How does a small helical protein bind a surface that is both acidic and greasy? This site on a DUF2513 domain-containing protein from Chromobacterium mixes carboxylates, which are costly to strip of water, with exposed nonpolar side chains and a glycine-rich loop. Every binding verdict here comes from evaluating a predicted structure, so structures and outcomes alike are computed, not measured.

Target sequence: MRRSKTVIKAMLQGIVKADGGNEKEVRTFIAEKTGAGTEEQDFHFALLEEAGFLSSRADGGPMRLAMGVTYTLTWKGHDLLDDLEASPLF

Starting binder, 93 residues: HPRLTPEEAERYLAMFDATWSRAVAELRASIEQLEPDDDAKRAILRNRTRIALKMYVAGMDALVEYGGISPEEGRRRKDAARAEAGELLERLR

Predicted complex (target, then binder):
Amino acid sequence: MRRSKTVIKAMLQGIVKADGGNEKEVRTFIAEKTGAGTEEQDFHFALLEEAGFLSSRADGGPMRLAMGVTYTLTWKGHDLLDDLEASPLF
Amino acid sequence: HPRLTPEEAERYLAMFDATWSRAVAELRASIEQLEPDDDAKRAILRNRTRIALKMYVAGMDALVEYGGISPEEGRRRKDAARAEAGELLERLR
Repeated sequence: MRRSKTVIKAMLQGIVKADGGNEKEVRTFIAEKTGAGTEEQDFHFALLEEAGFLSSRADGGPMRLAMGVTYTLTWKGHDLLDDLEASPLF
Repeated sequence: HPRLTPEEAERYLAMFDATWSRAVAELRASIEQLEPDDDAKRAILRNRTRIALKMYVAGMDALVEYGGISPEEGRRRKDAARAEAGELLERLR
């Protein structure tokens, strides 16, 4: 399995669109845009978070935690998204 | 100010513990079947480990905040989970 700029772009766009939304909302957007399954999404979340483009948070009451983590872009993540959106190929 | 009844606190604690224990058991089984050079699977399992830990830690913090367990018990449980996740992540480097 290799990095996909198409999946990366959709992932960053989904996080911005959700604007602090839950993990399911972001994952649904990625799947609808790209067809990427759970394992491919997990792969990209791992690489992007490790590289500092996004971060995950878990907070709130016990009931809210059942919704999964919340994703946000870092400064580097926003820069990467800007670059990907400027490219006609992605 | 406790916001959970003792019954609610017991129920939520059992849920967080069961979810964590199940996640760890699945991770350990997957690591045992992991091919030495499967870097993609390693990354997937690292992501799952980190998310499972974050959810458990947040569950303990919520139980402390809502009066379900003491701050000391919360710290003890979080530290144990962090140590276990650290062991898994080291194997997944």

All changes are in the binder. Each variant is made from the working design, the best so far, and compared with it.

What do p.Asn47Arg, p.Met55Ser and p.Ala58Thr do in the binder's second helix?

Prediction: The variant ranks far lower. Originally, Asn47 rests on target Ala46, Met55 on target Leu65, Gly68 and Val69, and binder Ala58 on target Ala58 and Leu65. No reliable pose emerges afterward, so a poorer fit to these nonpolar surfaces is only an inference.

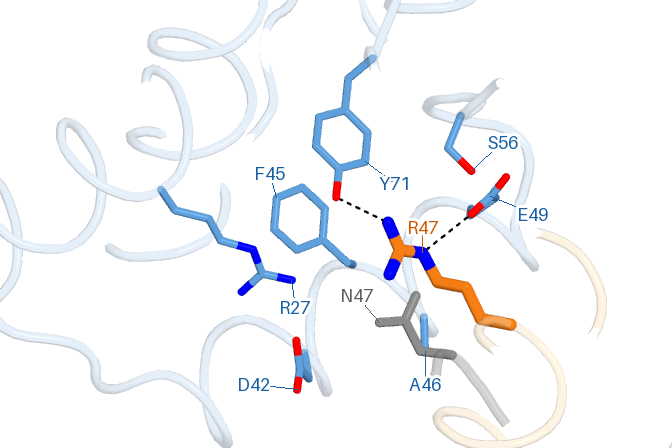
The p.Asn47Arg change near target Asp42, Phe45, Ala46 and Glu49, with the old side chain gray, the new one orange and target residues blue. Throughout, dashed lines are the polar contacts of just the one model drawn; the text counts only contacts that most of the models share.

How does the binder fare with p.Phe16Leu, p.Ala43Val and p.Lys54Asn?

Prediction: These changes are expected to reduce affinity sharply. In the first helix, Leu16 keeps target Leu65 but loses Pro62, while in the second, Val43 packs more fully on target Ala46 and Leu47. Short, neutral Asn54 gives up lysine's salt bridge to target Glu49 and hydrogen bonds to Ser56, plausibly outweighing that packing.

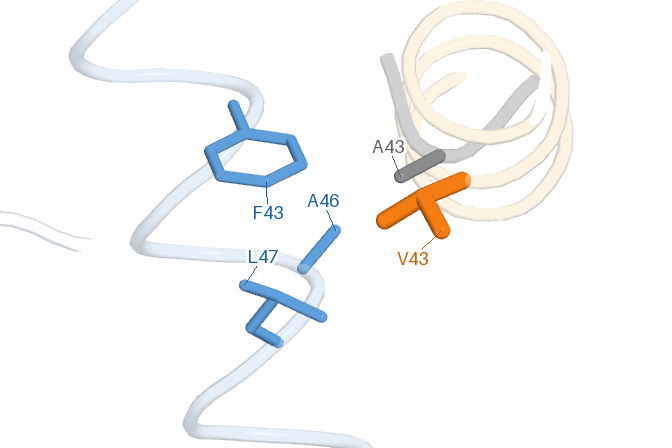
The p.Ala43Val change beside target Phe43, Ala46 and Leu47.

What follows from pairing p.Arg50Lys with p.Lys54Ala?

Prediction: The pair underperforms badly in silico. Lys50 stays positive but fails to keep arginine's hold on target Glu50, and Ala54 cannot reach target Glu49 or Ser56. Binder Asn47 gains a hydrogen bond to Glu49, apparently too little compensation.

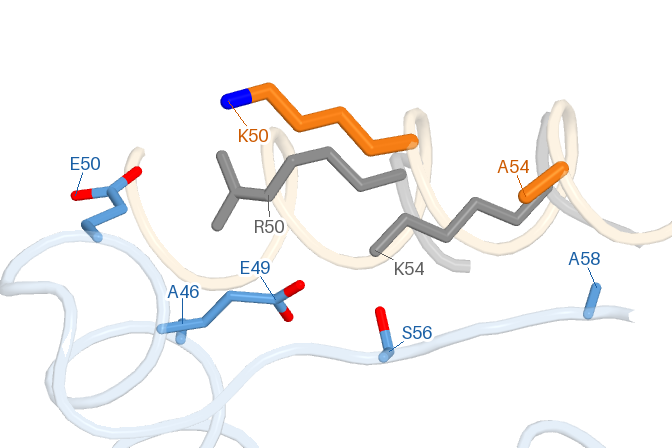
The p.Lys54Ala and p.Arg50Lys changes near target Glu49, Glu50 and Ser56.

What happens with p.Ile51Lys and p.Ala62Glu?

Prediction: This variant ranks higher and becomes the working design. Ile51 packs on target Val69, whereas Lys51 reaches a salt bridge with target Glu23, despite the like charge of nearby Arg27. Glu62 extends alanine's contact with target Gly61 and Pro62 to Gly60. The new charge pair may help, but neither change is tested alone.

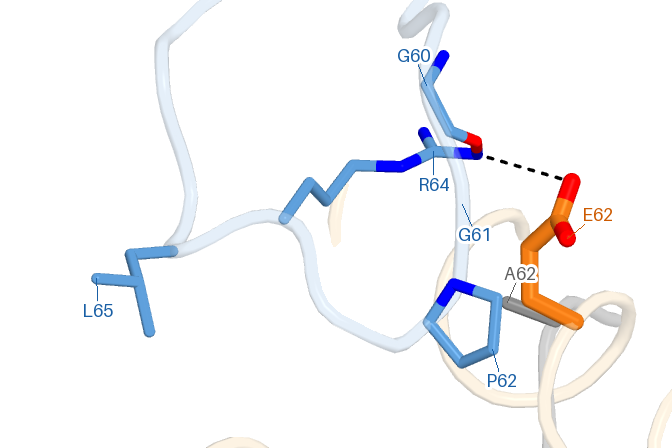
The p.Ala62Glu change beside target Gly60, Gly61 and Pro62.

Where do p.Ala43Val and p.Met55Lys leave the design?

Prediction: The combination is computed to be strongly unfavorable. Val43 adds target Leu47 to alanine's contact with Phe43, and Lys55 lies against target Gly68 as methionine does. These contacts do not explain the drop.

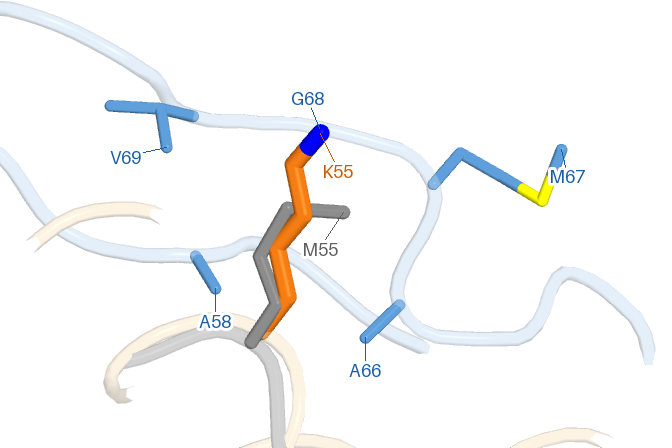
The p.Met55Lys change near target Met67, Gly68 and Val69.

What is the effect of p.Lys41Ala, p.Arg48Phe and p.Lys54Leu?

Prediction: A large reduction in affinity is expected. In the working design, Lys41, Arg48 and Lys54 pair with target Glu39, Asp42 and Glu49, respectively. The variant cannot be placed with confidence, probably because nonpolar replacements offer those carboxylates no partner.

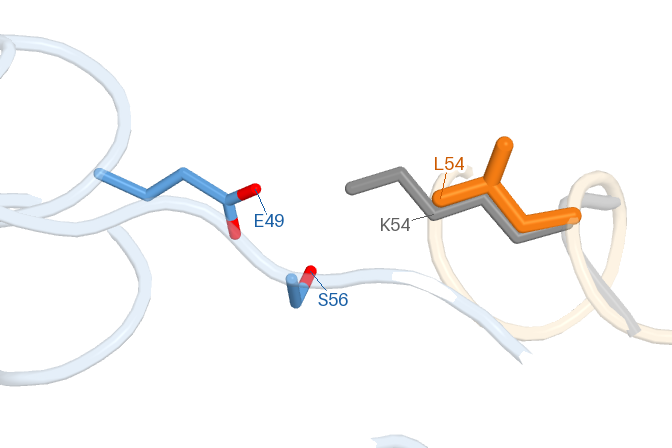
The p.Lys54Leu change near target Glu49 and Ser56, with the variant laid onto the earlier design's pose.

How does p.Met15Glu combine with p.Met55Lys?

Prediction: The result ranks far lower. Glu15, in the first helix, packs on target Leu65, which methionine only grazes. Lys55 keeps target Gly68 and adds packing and a backbone hydrogen bond at Met67. These apparent gains leave the outcome unexplained.

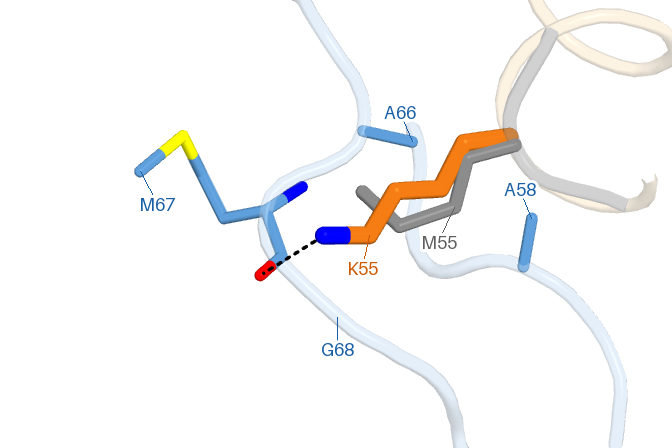
The p.Met55Lys change beside target Ala66, Met67 and Gly68.

What comes of p.Ala40Val, p.Lys41Gln and p.Arg48Trp, early in the second helix?

Prediction: Together they underperform by a wide margin in silico. Val40 keeps target Phe43 and adds Met1, but Gln41 and Trp48 make no lasting contact. The lost salt bridges to target Glu39 and Asp42 are the likely cost.

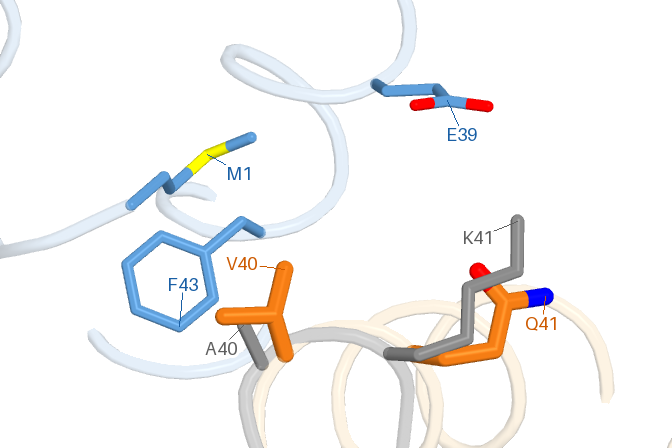
The p.Ala40Val and p.Lys41Gln changes near target Met1, Glu39 and Phe43.

And if p.Asn47Leu accompanies p.Met55Lys?

Prediction: The pair is expected to enhance affinity and is carried forward. Where asparagine touches target Ala46, Leu47 spreads across Asp42, Phe45 and Ala46. Lys55 stays on target Gly68 and hydrogen-bonds to the Met67 backbone, while binder Arg50 gains a salt bridge to target Glu49. Since Lys55 also appears in lower-ranked variants, leucine's nonpolar packing is the likelier contributor, though it is not isolated.

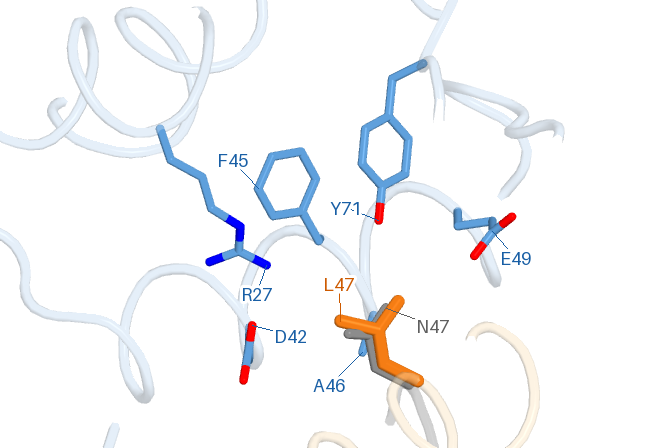
The p.Asn47Leu change beside target Asp42, Phe45 and Ala46.

What do p.Arg48His and p.Arg50His bring?

Prediction: They are computed to be highly unfavorable. His48 has a hydrogen bond to target Asp42 in place of a salt bridge, and His50 lets go of target Glu49 and Glu50. Binder Lys41 also loses target Glu39. Histidine, shorter and mostly neutral, seems a poor substitute for arginine here.

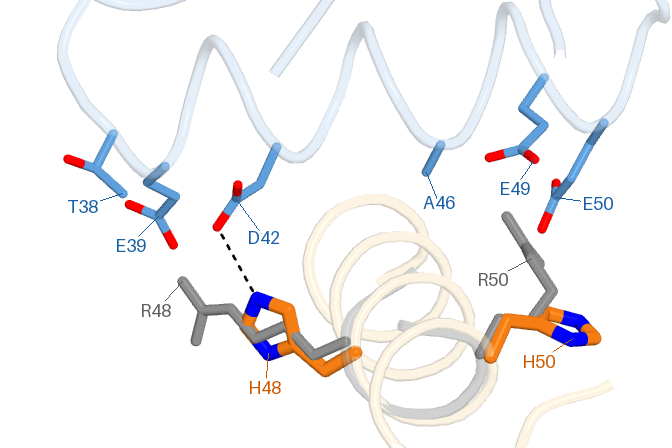
The p.Arg50His and p.Arg48His changes near target Asp42, Glu49 and Glu50.

How do p.Ala40Phe, p.Ile44Met and p.Glu62Gln compare?

Prediction: This variant ranks much lower. Beforehand, Ala40 and Ile44 share target Phe43, Ile44 also covers Glu39 and Asp42, and Glu62 only brushes the target loop. With no trustworthy pose afterward, crowding around Phe43 remains a conjecture.

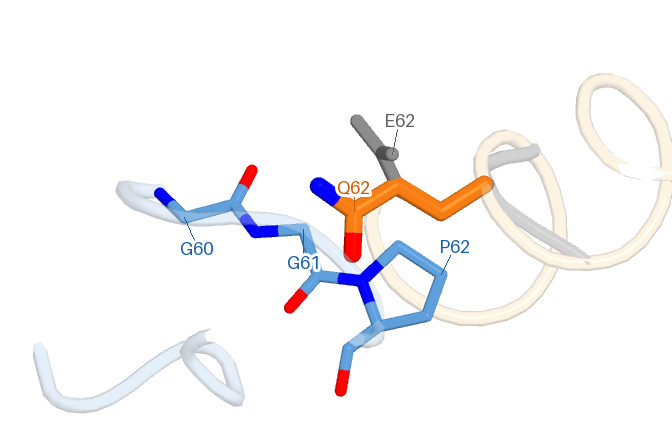
The p.Glu62Gln change near target Gly60, Gly61 and Pro62, with the variant laid onto the earlier design's pose.

What about p.Leu4Val, in the binder's opening loop, with p.Arg50Phe?

Prediction: The variant underperforms in silico. Neither leucine nor valine at position 4 holds a target contact. Phe50 abandons arginine's salt bridges to target Glu49 and Glu50, making the lost charge the more plausible cause.

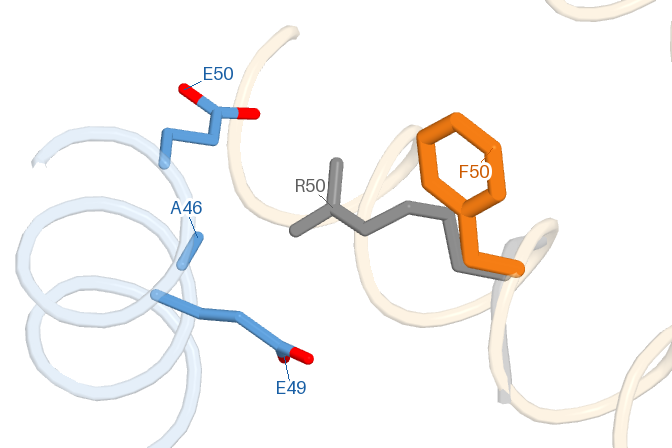
The p.Arg50Phe change near target Ala46, Glu49 and Glu50.

How does the second helix respond to p.Arg46Pro and p.Glu62Asn?

Prediction: Expected affinity is greatly reduced, and no dependable pose is found. Glu62 has little contact to lose, but Arg46 pairs with target Glu50. Proline removes that charge and lacks the backbone hydrogen that a helix uses, so it may also distort the binder.

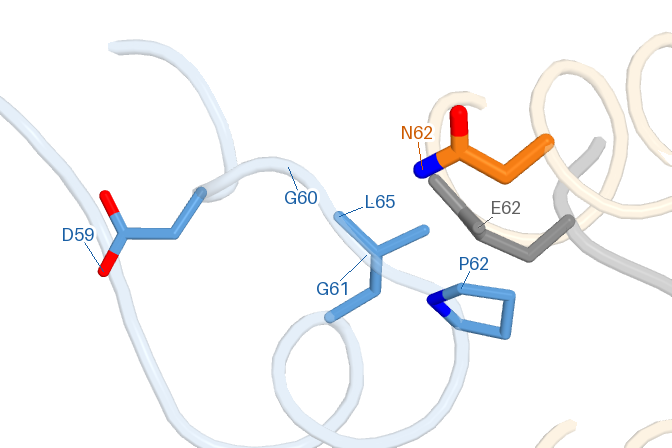
The p.Glu62Asn change near target Gly60, Gly61 and Pro62.

What results from p.Arg46Lys with p.Lys51Phe?

Prediction: The variant ranks far below the working design. Lys46 scarcely reaches target Glu50, arginine's salt-bridge partner. Phe51 keeps target Val69 and adds Ser56 and Tyr71, but forfeits the bridge to Glu23. Aromatic packing apparently cannot repay the lost charge pairs.

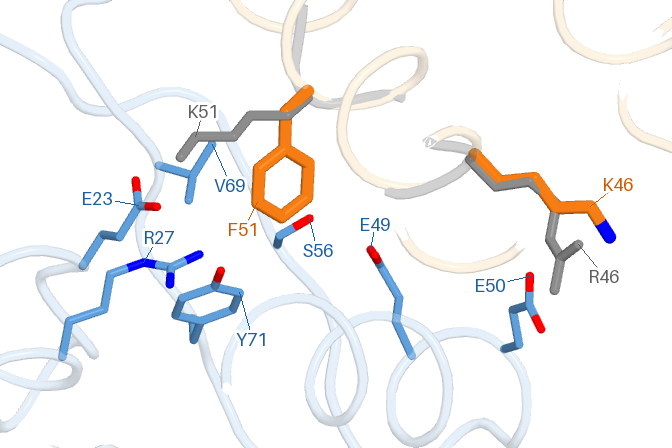
The p.Lys51Phe and p.Arg46Lys changes near target Glu23, Glu50, Val69 and Tyr71.

What do p.His1Glu and p.Ile44Ala do together?

Prediction: The computed effect is strongly unfavorable. The binder's first residue has no stable target contact either way. Ala44 loses isoleucine's packing on target Glu39 and Phe43 and only skims Asp42. The salt bridges of binder Lys41 and Arg48 vanish too, suggesting that Ile44 steadies its charged neighbors.

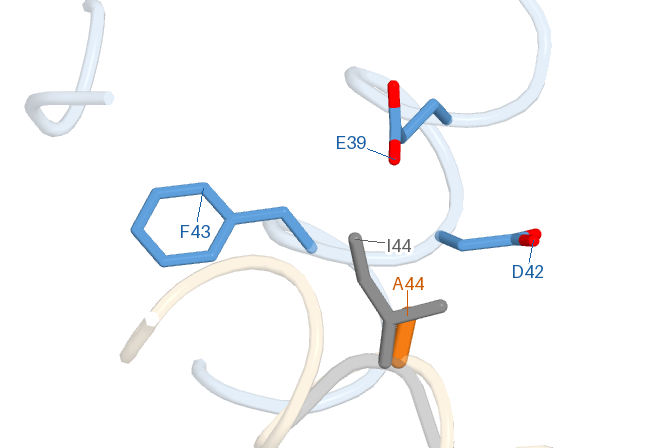
The p.Ile44Ala change near target Glu39, Asp42 and Phe43.

How does the design fare with p.Met15Glu, p.Phe16His and p.Tyr66Arg?

Prediction: It outperforms the working design in silico and replaces it. Glu15 packs on target Leu65 as methionine does, and His16 joins it, whereas Phe16 by this stage has no steady contact. Arg66, in the second helix, largely gives up tyrosine's packing on target Pro62, and binder Tyr12 loses Leu65. These small shifts do not clearly explain the gain.

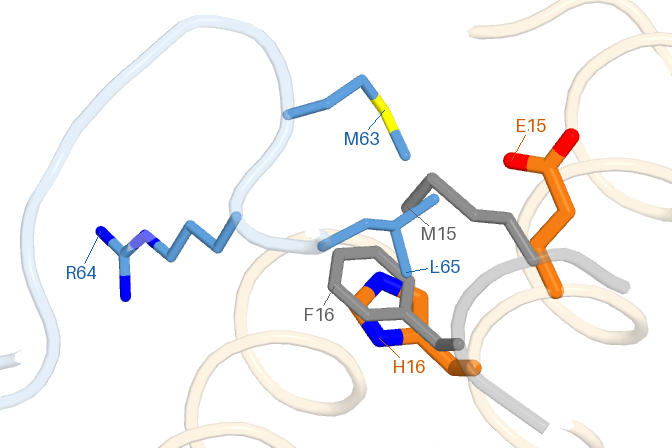
The p.Phe16His and p.Met15Glu changes near target Met63, Arg64 and Leu65.

What follows p.Glu15Gln and p.Lys51Pro?

Prediction: The pair ranks far lower, without a credible pose. Glutamine is similar in shape to Glu15, which rests on target Leu65. Proline is the stronger suspect, since it removes the side chain reaching target Glu23 and Val69 and may kink the second helix.

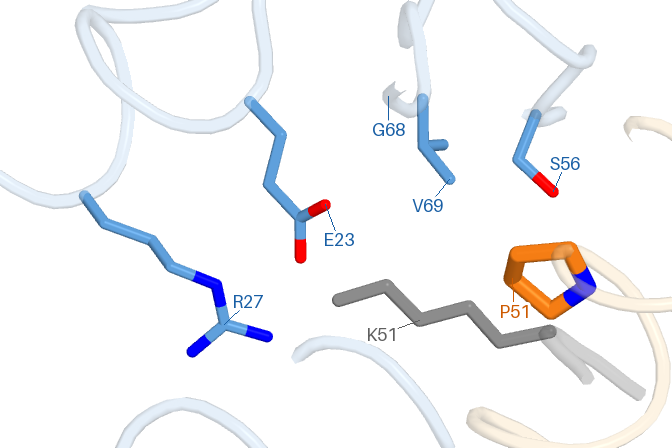
The p.Lys51Pro change near target Glu23, Arg27 and Val69.

What is the outcome of p.Ala40Leu with p.Ile44Leu?

Prediction: They are expected to reduce affinity steeply. Ala40 and Ile44 both lie on target Phe43, whereas the variant yields no convincing complex. Extra bulk at 40 or different branching at 44 may spoil the fit, even though both positions stay nonpolar.

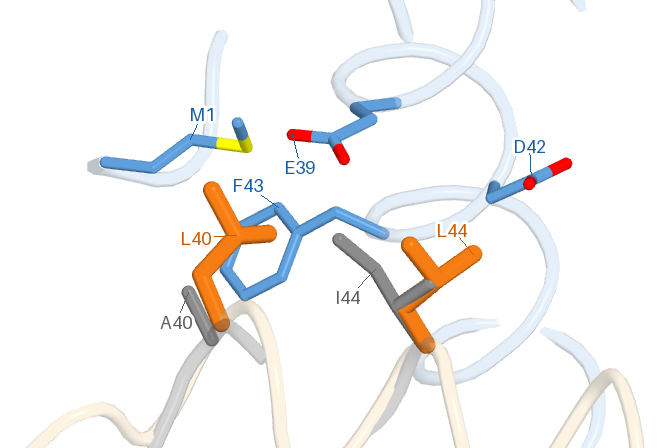
The p.Ala40Leu and p.Ile44Leu changes near target Glu39, Asp42 and Phe43, with the variant laid onto the earlier design's pose.

The best design overall carries p.Met15Glu, p.Phe16His, p.Asn47Leu, p.Ile51Lys, p.Met55Lys, p.Ala62Glu and p.Tyr66Arg. It ranks far higher than the start, and its interface is predicted with confidence.

Final sequence: HPRLTPEEAERYLAEHDATWSRAVAELRASIEQLEPDDDAKRAILRLRTRKALKKYVAGMDELVERGGISPEEGRRRKDAARAEAGELLERLR

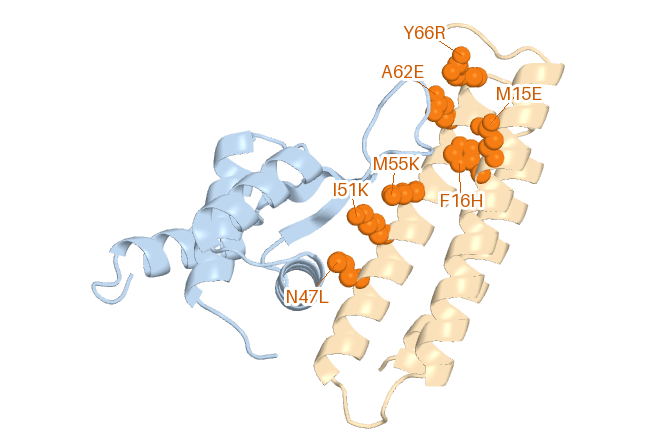
The whole final complex, with the target pale blue, the binder pale orange and side chains that differ from the start as orange spheres.

What does this target want from a binder? The predictions favor a helix with long, positive side chains facing the target's acids: Lys41 for Glu39, Arg48 for Asp42, Arg46 for Glu50, Arg50 for Glu49 and Glu50, Lys51 for Glu23, and Lys54 for Glu49. Among these charges, they favor closely fitted nonpolar residues: small Ala40 and branched Ile44 on target Phe43, and Leu47 on target Phe45 and Ala46.

Along the target loop, the evidence is weaker. Binder Tyr12 meets Met63, binder Glu15 and His16 meet Leu65, binder Lys55 meets the Met67 backbone, and binder Glu62 meets Pro62. Glu15 and Lys55 each appear in both higher- and lower-ranked variants.

Because the changes come in groups, individual roles remain inferences. The predictions argue against neutralizing the positive positions, swapping lysine for arginine's place at 46 or 50, enlarging binder Ala40 or Ala43, reshaping Ile44, or putting proline in the binding helix.